Human BTB/POZ domain-containing protein 19 (BTBD19) presents a mixed chemical problem: an exposed strand edge, with backbone groups available for hydrogen bonding, lies among hydrophobic patches and charges of both signs. A binder has to cover the greasy surfaces while compensating the polar groups for the water they lose.

The target sequence is MEPLGLVVHGKAEPFSAALRSLVNNPRYSDVCFVVGQERQEVFAHRCLLACRCNFFQRLLGTEPGPGVPSPVVLSTVPTEAFLAVLEFLYTNSVKLYRHSVLEVLTAAVEYGLEELRELCLQFVVKVLDVDLVCEALQVAVTFGLGQLQERCVAFIEAHSQEALRTRGFLELSAAALLPLLRSDKLCVDEAELVRAARSWARVGAAVLERPVAEVAAPVVKELRLALLAPAELSALEEQNRQEPLIPVEQIVEAWKCHALRRGDEARGAPCRRRRGTLPREHHRFLDLSFK

The starting minibinder, of 81 residues, is SKIVFIRIWIWRHSPERIIRYAWEEAREYAEEGYEVWIFIYGGTEEELREIFEALKELLEKAGLKVRIEIKDGTIWIEARE

Predicted starting complex, target first:
């Protein structure tokens, strides 16, 4: 038996504005974060964080602090992204920007904020462009964001040459690069793709302090060397002697495809032209089954 | 109740560098009285296992109270004096 009553609502905007005024406000604050490499102090309110976010409930604990709150260091999140998270926790809304949304998304995943994560995903897809897509792909692969990964791969397939020349491409992990190299829809000539893979491996080699060949090993089998013209394959052999990238055995298999005219009997990715590319004259032996 | 949270991306560093960096940061902050939370992302199961076993040994050998686990492709470390 429920008493007769009516839920009534005040205006949402003044309520939200009042709470927004507390974001990074030392008034009534009982926790101070030291955020990012700039070590920016950010004041916050434990009750709002803990009731809205299980990560902060665990991080901050249940004990009331002594008079002056001890700082909590968040050494790797940018201040702007952290403030966006706070605004969302305080007001249930946040303004997202292209330049920071991937860091806000990363923070949302780390802090277990599923709704903010979904809102960031929608925004990333909306603002996706050539200069953002590889970084977005990396975030998607790192956190298992399948929907975002599919959208990034499709975008790169449609803008292949431009995307492969970005800094974001050079900074991909092997795990993020693999879906691209496996794609039959990639609109890039295979000789250009080999050059892009070498550039990628050089950057990884410098960062990881590993030989280029070791960095490239997880991905090189996805390069379809039989698609290279004989002159291109010969040039690759010379480059490989100077700076090893691809196992000799893989190059030998490509020469076998040319020499034995195995295109119509060879199956699998190494012989199949990527659908977005124009056929080249040396591909004729790969397509002999249609004669 | 000082806390530091550190994010590390595996694909940005060699396993040896990740292990050294995480250990040095955890030790230094713990000596200053911090509870240290480290999340290490990415990498293969083999890389994660290598990093996990090395850090567990190093952090416990340094006399820190450590909780360390692998969950959903991520190493989670909580360490304190």
């Amino acid at each position: 038996m429920e008493p007769l009553g009516l839920v009534v609502h005040g205006k949402a905007e003044p309520f939200s504005a009042a709470l927004r005024s507390l974001v990074n406000n030392p008034r009534y604050s009982d926790v101070c974060f030291v955020v990012g490499q700039e070590r920016q102090e950010v004041f916050a309110h434990r009750c709002l964080l803990a009731c809205r976010c299980n990560f902060f409930q665990r991080l901050l604990g249940t004990e009331p602090g002594p008079g002056v709150p001890s700082p909590v260091v968040l050494s790797t999140v940018p201040t702007e992204a952290f403030l966006a998270v706070l605004e969302f926790l305080y007001t249930n809304s946040v303004k997202l920007y292209r330049h920071s949304v991937l860091e806000v998304l990363t923070a949302a995943v780390e802090y277990g904020l599923e709704e903010l994560r979904e809102l960031c995903l929608q925004f990333v897809v909306k603002v996706l462009d050539v200069d953002l897509v590889c970084e977005a792909l990396q975030v998607a692969v790192t956190f298992g964001l399948g929907q975002l990964q599919e959208r990034c791969v499709a975008f790169i397939e449609a803008h292949s040459q431009e995307a492969l020349r970005t800094r974001g491409f050079l900074e991909l992990s092997a795990a993020a690069l693999l879906p691209l190299l496996r794609s039959d829809k990639l609109c890039v000539d295979e000789a250009e793709l080999v050059r892009a893979a070498r550039s990628w491996a050089r950057v990884g080699a410098a960062v990881l302090e590993r030989p280029v060949a070791e960095v490239a090993a997880p991905v090189v089998k996805e390069l379809r060397l039989a698609l290279l013209a004989p002159a291109e394959l010969s040039a690759l052999e010379e480059q490989n002697r100077q700076e090893p990238l691809i196992p000799v055995e893989q190059i030998v298999e490509a020469w076998k495809c040319h020499a034995l005219r195995r295109g119509d009997e060879a199956r699998g990715a190494p012989c199949r032209r990527r659908r977005g590319t124009l056929p080249r004259e040396h591909h004729r032996f790969l397509d002999l089954s249609f004669k | 109740s000082k806390i530091v949270f550190i994010r590390i991306w595996i694909w940005r560093h060699s396993p040896e560098r990740i292990i050294r960096y995480a250990w040095e940061e955890a030790r230094e902050y713990a000596e200053e009285g911090y509870e240290v939370w480290i999340f290490i992302y990415g990498g293969t199961e083999e890389e994660l296992r290598e990093i996990f076993e090395a850090l567990k040994e190093l952090l416990e050998k340094a006399g820190l109270k450590v909780r360390i686990e692998i969950k959903d492709g991520t190493i989670w470390i909580e360490a304190r004096e």

All structures and effects on binding described here are computed predictions, and none comes from an experiment. Each mutant is compared with the reference, meaning the best design so far.

What happens when the binder receives p.Ile6Ser and p.Arg7Asn in its first strand, together with p.Glu16Ser in its first helix?

The combination is predicted to be neutral, and the starting design remains the reference. Ser6 makes a hydrogen bond to target Ser75, which isoleucine only brushes. Asn7 keeps a backbone hydrogen bond to target Thr76 but lacks arginine's salt bridges to Glu103 and Glu110, while Ser16 gives up the bridge to target Arg210. New contacts may offset the lost charge pairs.

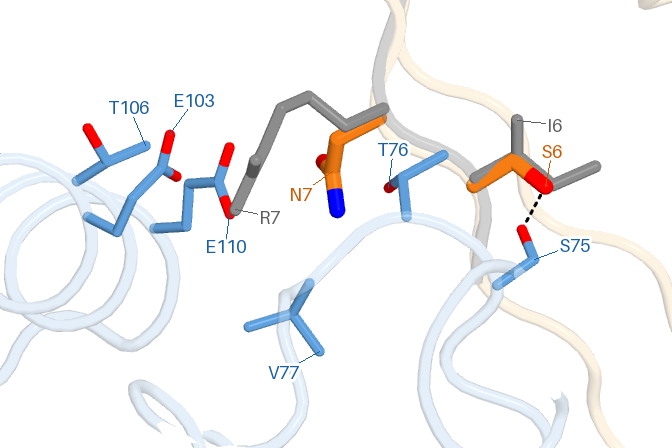
The p.Arg7Asn and p.Ile6Ser sites, with old side chains in gray, new ones in orange, and target residues including Ser75, Thr76, Glu103 and Glu110 in blue. Only one of the repeated predictions is pictured each time, with dashes for its possible hydrogen bonds; only those that persist from model to model count as bonds in the text.

How does the binder fare with p.Ile10Val in a loop, p.Glu35Leu in the second strand and p.Glu50Arg in the second helix?

These substitutions are predicted to be beneficial, and the mutant becomes the reference. Val10 grazes target Leu208, Leu35 has no lasting contact, and binder Ser14 now rests against target Leu208 and Glu209. However, Arg50 brings a positive charge near target Arg210, and binder Glu78 loses its salt bridge to target Arg58. Better seating of the loop may outweigh these costs, but no single substitution can be credited.

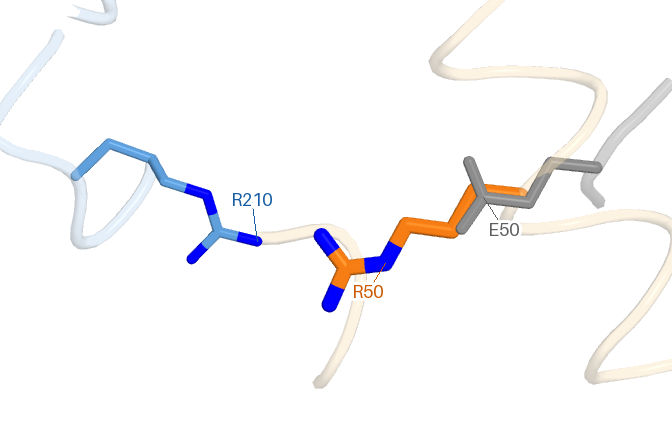
The p.Glu50Arg substitution beside target Arg210.

What follows from p.Trp9Tyr in the first strand, p.Tyr29Met in the first helix and p.Tyr34Phe in a loop?

The predicted effect is deleterious, so the reference stands. Trp9 lies against target Thr106, Thr142 and Phe143, which the smaller tyrosine scarcely reaches. Met29 loses tyrosine's hydrogen bond to target Arg39 and its packing against target Val73, and Phe34 also loosens its hold on Val73. Reduced aromatic coverage is a plausible cause, although the cost of each substitution is unknown.

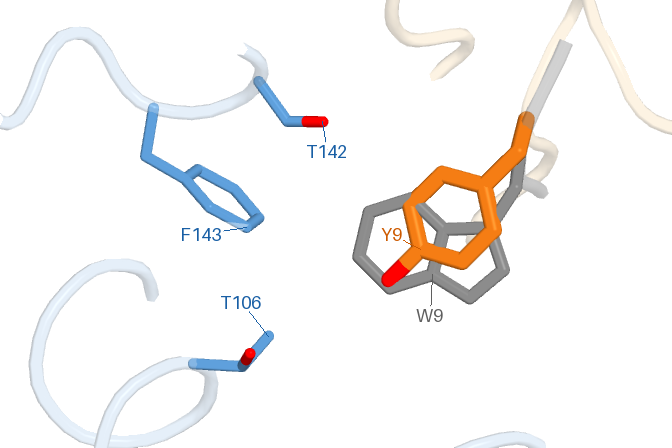
The p.Trp9Tyr substitution with target Thr106, Thr142 and Phe143.

What do the loop substitutions p.Val10Ala and p.His13Trp do alongside p.Leu35Glu?

They are predicted to be slightly beneficial and are carried forward. Ala10 withdraws from target Leu208, Trp13 skims target Val207 and Leu208 much as histidine does, and position 35 still has no regular partner. Elsewhere, binder Glu47 pairs with target Arg210 and binder Arg50 no longer crowds that charge, though binder Arg17 loses its bridge to target Glu209. The small gain may reflect better electrostatics around Arg210.

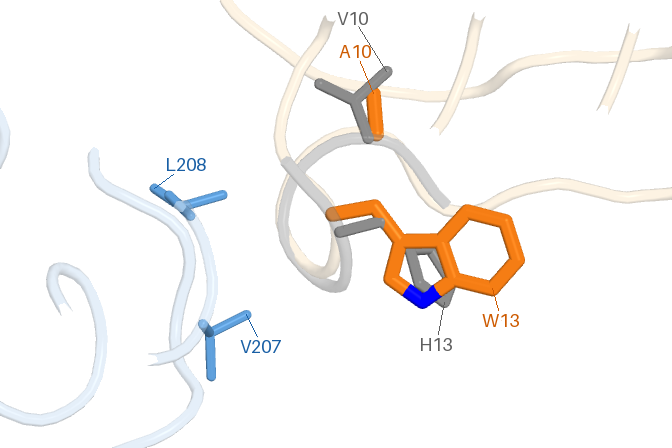
The p.His13Trp and p.Val10Ala substitutions with target Val207 and Leu208.

Does it matter if p.Trp13Tyr is combined with p.Phe39Leu in the second strand?

This pair is predicted to be neutral and is set aside. Tyr13 only brushes target Leu208, and neither phenylalanine nor leucine at binder position 39 holds a steady contact. These exchanges between fairly hydrophobic side chains probably have little packing to disturb.

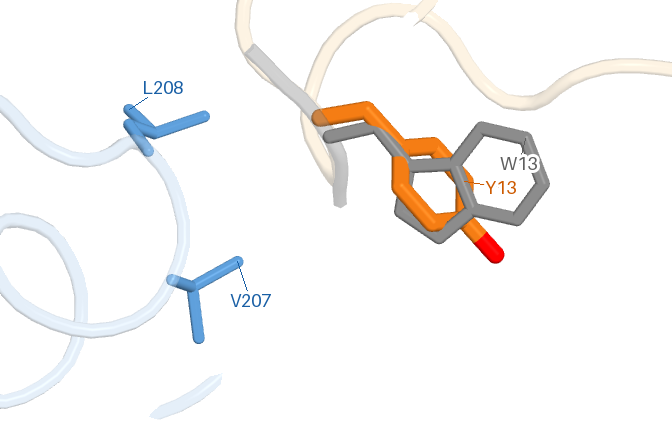
The p.Trp13Tyr substitution near target Val207 and Leu208.

What comes of p.Arg7Leu, with p.Trp11Gln in the following loop and p.Glu78Trp in the fourth strand?

The outcome is predicted to be neutral, leaving the reference in place, but the binder adopts a different pose. Arg7 pairs with target Glu103 and Glu110, whereas Leu7 sits among target Leu59, Val72 and Leu74 and bonds to the backbone of Val73. Gln11 largely loses tryptophan's packing against target Gln138, Thr142 and Ser173. Trp78 lacks the bridge to target Arg58 that Glu78 has regained in the reference. Similar outcomes can thus conceal different interfaces.

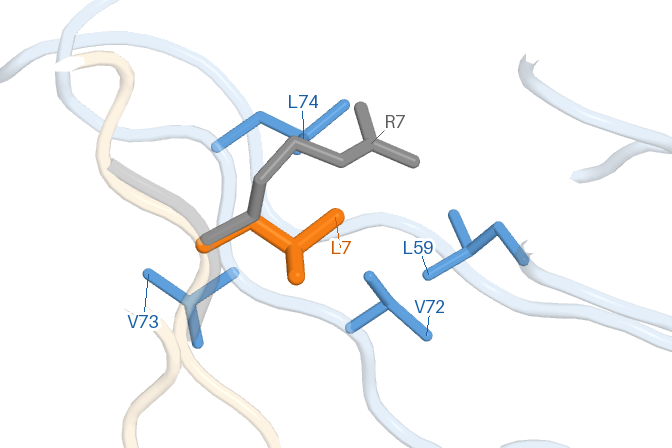
The p.Arg7Leu substitution with target Leu59, Val72, Val73 and Leu74, the old binder being overlaid on the new pose.

How does the design respond to p.Trp13His and p.Glu35Arg, plus p.Glu47Met in the second helix and p.Lys65Glu in the third strand?

Together they are predicted to be beneficial, giving a new reference. Their own contacts are faint: His13 skims the same residues as tryptophan, Arg35 just reaches target Leu59, and Met47 trades the bridge to target Arg210 for a light touch on Leu208. Position 65 stays out of contact. The gain may be indirect, since binder Ser14 now packs against and hydrogen-bonds to target Glu209, while binder Glu16 takes over the pairing with Arg210.

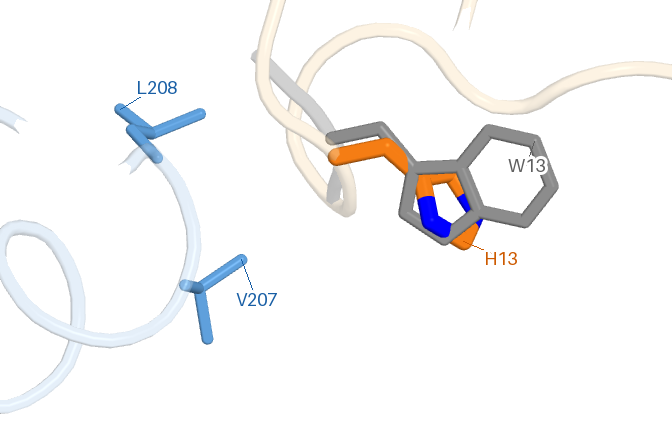
The p.Trp13His substitution with target Val207 and Leu208.

What is the effect of p.Ser1Asp at the amino terminus together with p.Phe39Arg?

The prediction is neutral, and neither is kept. Both positions go from little or no contact to facing a like charge, Asp1 near target Glu63 and binder Arg39 near target Arg58. Binder Ser14 also loses its packing. New contacts from binder Lys2 and Ile3 to target Pro71 may compensate.

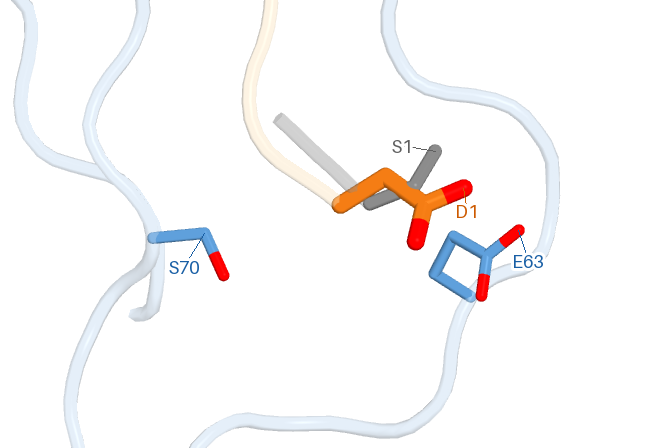
The p.Ser1Asp substitution with target Glu63 and Ser70.

What does the loop substitution p.Thr44Ser do alone?

It is predicted to be neutral, so the reference keeps threonine. Neither side chain engages the target consistently, which may be why removing a methyl group matters little. Binder Ser1 gains hydrogen bonds to target Glu63 and Ser70, while binder Phe5 loses a bond to target Ser75.

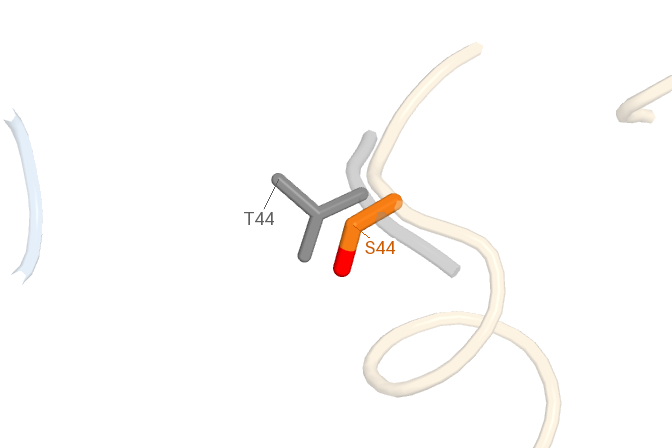
The p.Thr44Ser substitution, with no target residue near enough to be drawn.

What if p.Met47Glu restores the original glutamate in the second helix?

The reversal is predicted to be neutral, and methionine stays. Glu47 loses the faint contact with target Leu208 without recovering its earlier salt bridge. Binder Ser14 lets go of target Leu208 and Glu209, while binder Ser1 engages target Glu63 and Ser70. This suggests that neither Met47 nor the Ser14 contacts alone explain the earlier gain.

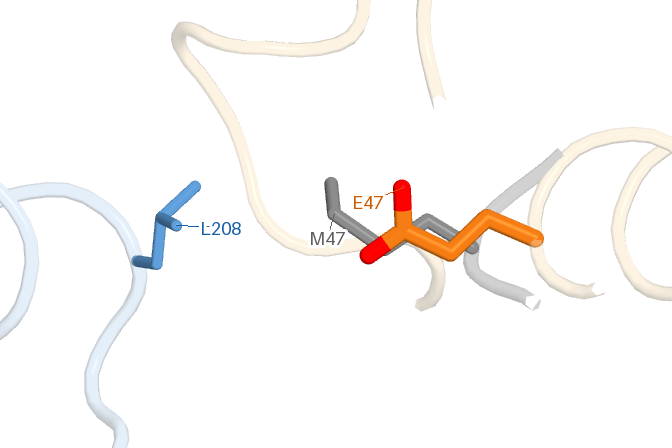
The p.Met47Glu substitution beside target Leu208.

How does p.Phe39Arg behave by itself?

A slightly beneficial effect is predicted, and this mutant becomes the reference. Where phenylalanine has no stable partner, the long arginine side chain donates a hydrogen bond to the backbone of target Glu110. Binder Lys2 also settles against target Pro71. When paired with p.Ser1Asp, the same arginine lies near target Arg58 instead, so its value seems to depend on where its charged tip lands.

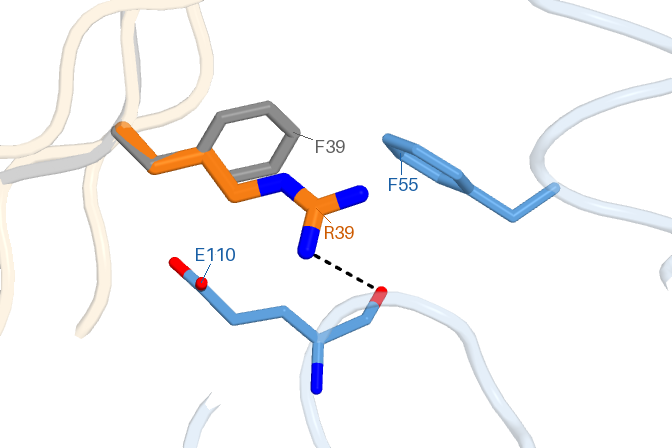
The p.Phe39Arg substitution with target Phe55 and Glu110.

What results from p.Pro15Glu at the start of the first helix?

This substitution is predicted to be neutral and is not retained. The proline ring rests against target Arg210, whereas glutamate hardly touches it, and binder Ser14 loses its hydrogen bond to target Glu209. Placing an opposite charge nearby does not guarantee a salt bridge.

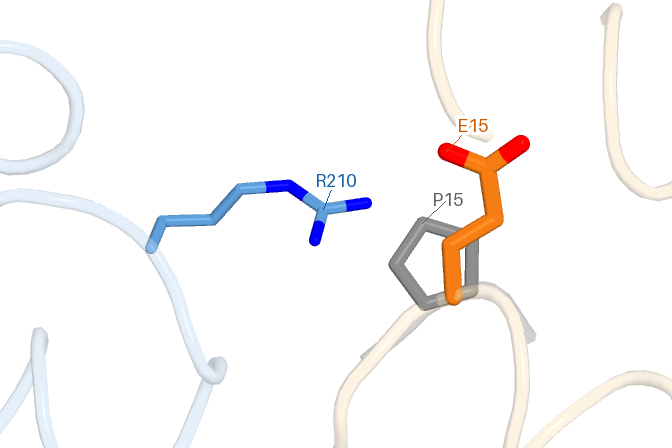
The p.Pro15Glu substitution next to target Arg210.

Where do p.Lys2Glu in the first strand and p.Glu46Asp in the second helix lead?

Their predicted effect is neutral, and the reference is unchanged. Glu2 exchanges lysine's contact with target Pro71 for packing against Ser70 and Val72 and a salt bridge to target Arg46. Binder position 46 has no steady contact either way. Binder Ile3 loses its packing against Val72, so the new contacts may partly just replace old ones.

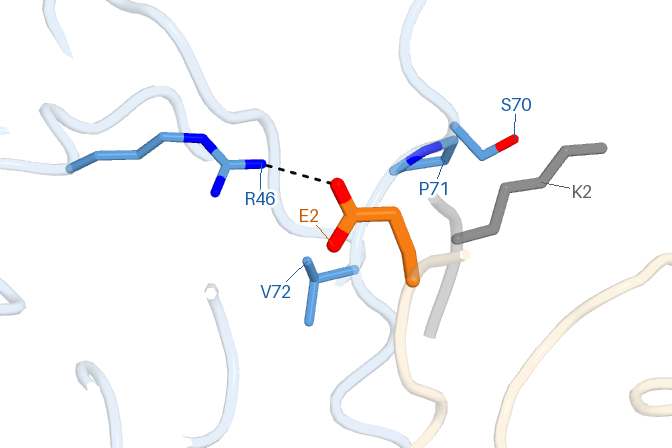
The p.Lys2Glu substitution with target Arg46, Ser70, Pro71 and Val72.

What about p.Tyr21Trp in the first helix, combined with p.Arg35Glu?

They are predicted to be neutral and are left behind. Neither aromatic residue at position 21 engages the target, and Glu35 gives up only arginine's glancing contacts with target Arg58 and Leu59. Position 35 appears peripheral enough to tolerate a charge reversal.

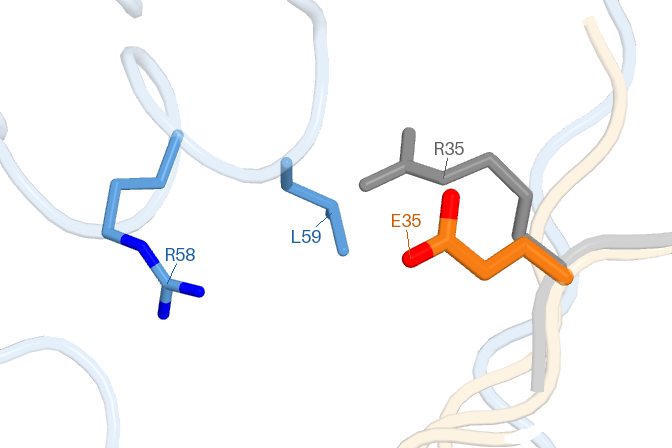
The p.Arg35Glu substitution with target Arg58 and Leu59.

How does p.Lys2Thr fare in the company of p.Tyr21Trp and p.Thr44Ser?

The set is predicted to be slightly beneficial and is adopted. In place of lysine's contact with target Pro71, Thr2 nestles against Ser70 and Val72 and hydrogen-bonds to the Ser70 backbone, roles that suit a side chain with both a methyl and a hydroxyl group. Binder Arg7 also regains hydrogen bonds with target Thr76. Positions 21 and 44 stay off the interface, and their substitutions appear in earlier neutral mutants, so Thr2 is the likeliest contributor, though it is never tested alone.

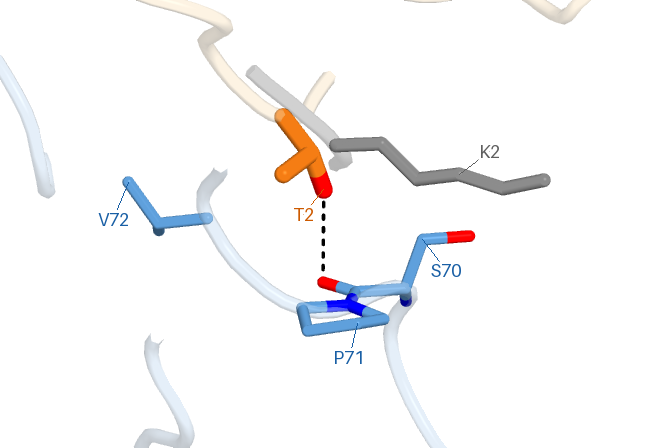
The p.Lys2Thr substitution with target Ser70, Pro71 and Val72.

This last mutant is the best design overall, predicted to be far better than the start and to have a confidently modelled interface. Its sequence is STIVFIRIWAWRHSPERIIRWAWEEAREYAEEGYRVWIRIYGGSEEMLRRIFEALKELLEKAGLEVRIEIKDGTIWIEARE

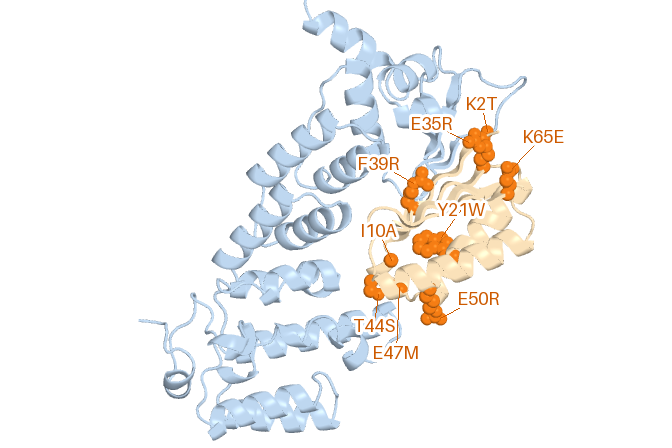
The final complex, with the target in pale blue, the binder in pale orange and side chains that differ from the start as orange spheres.

The predictions favor a binder whose first strand pairs with the backbone of target Val73 and Ser75, here through Ile3 and Phe5. These hydrophobic residues and binder Trp37 cover the patch formed by target Phe55, Leu59 and Leu74. Large aromatics, binder Trp9, Trp11 and Tyr41, cover the surface around target Thr142 and Phe143, while binder Tyr29 and Tyr34 combine packing against Val73 with hydrogen bonding. In this pose, binder Arg7 complements target Glu103 and Glu110, and binder Glu16 and Arg17 complement target Arg210 and Glu209, although some mutants lacking such pairs do about as well.

Smaller predicted gains go with a compact hydrogen-bond donor at binder position 2 and arginine at position 39, though that arginine's bond does not persist in the final model. The predictions argue against trimming the aromatics at positions 9, 29 and 34 together, and against counting on an added charge merely because a partner lies nearby.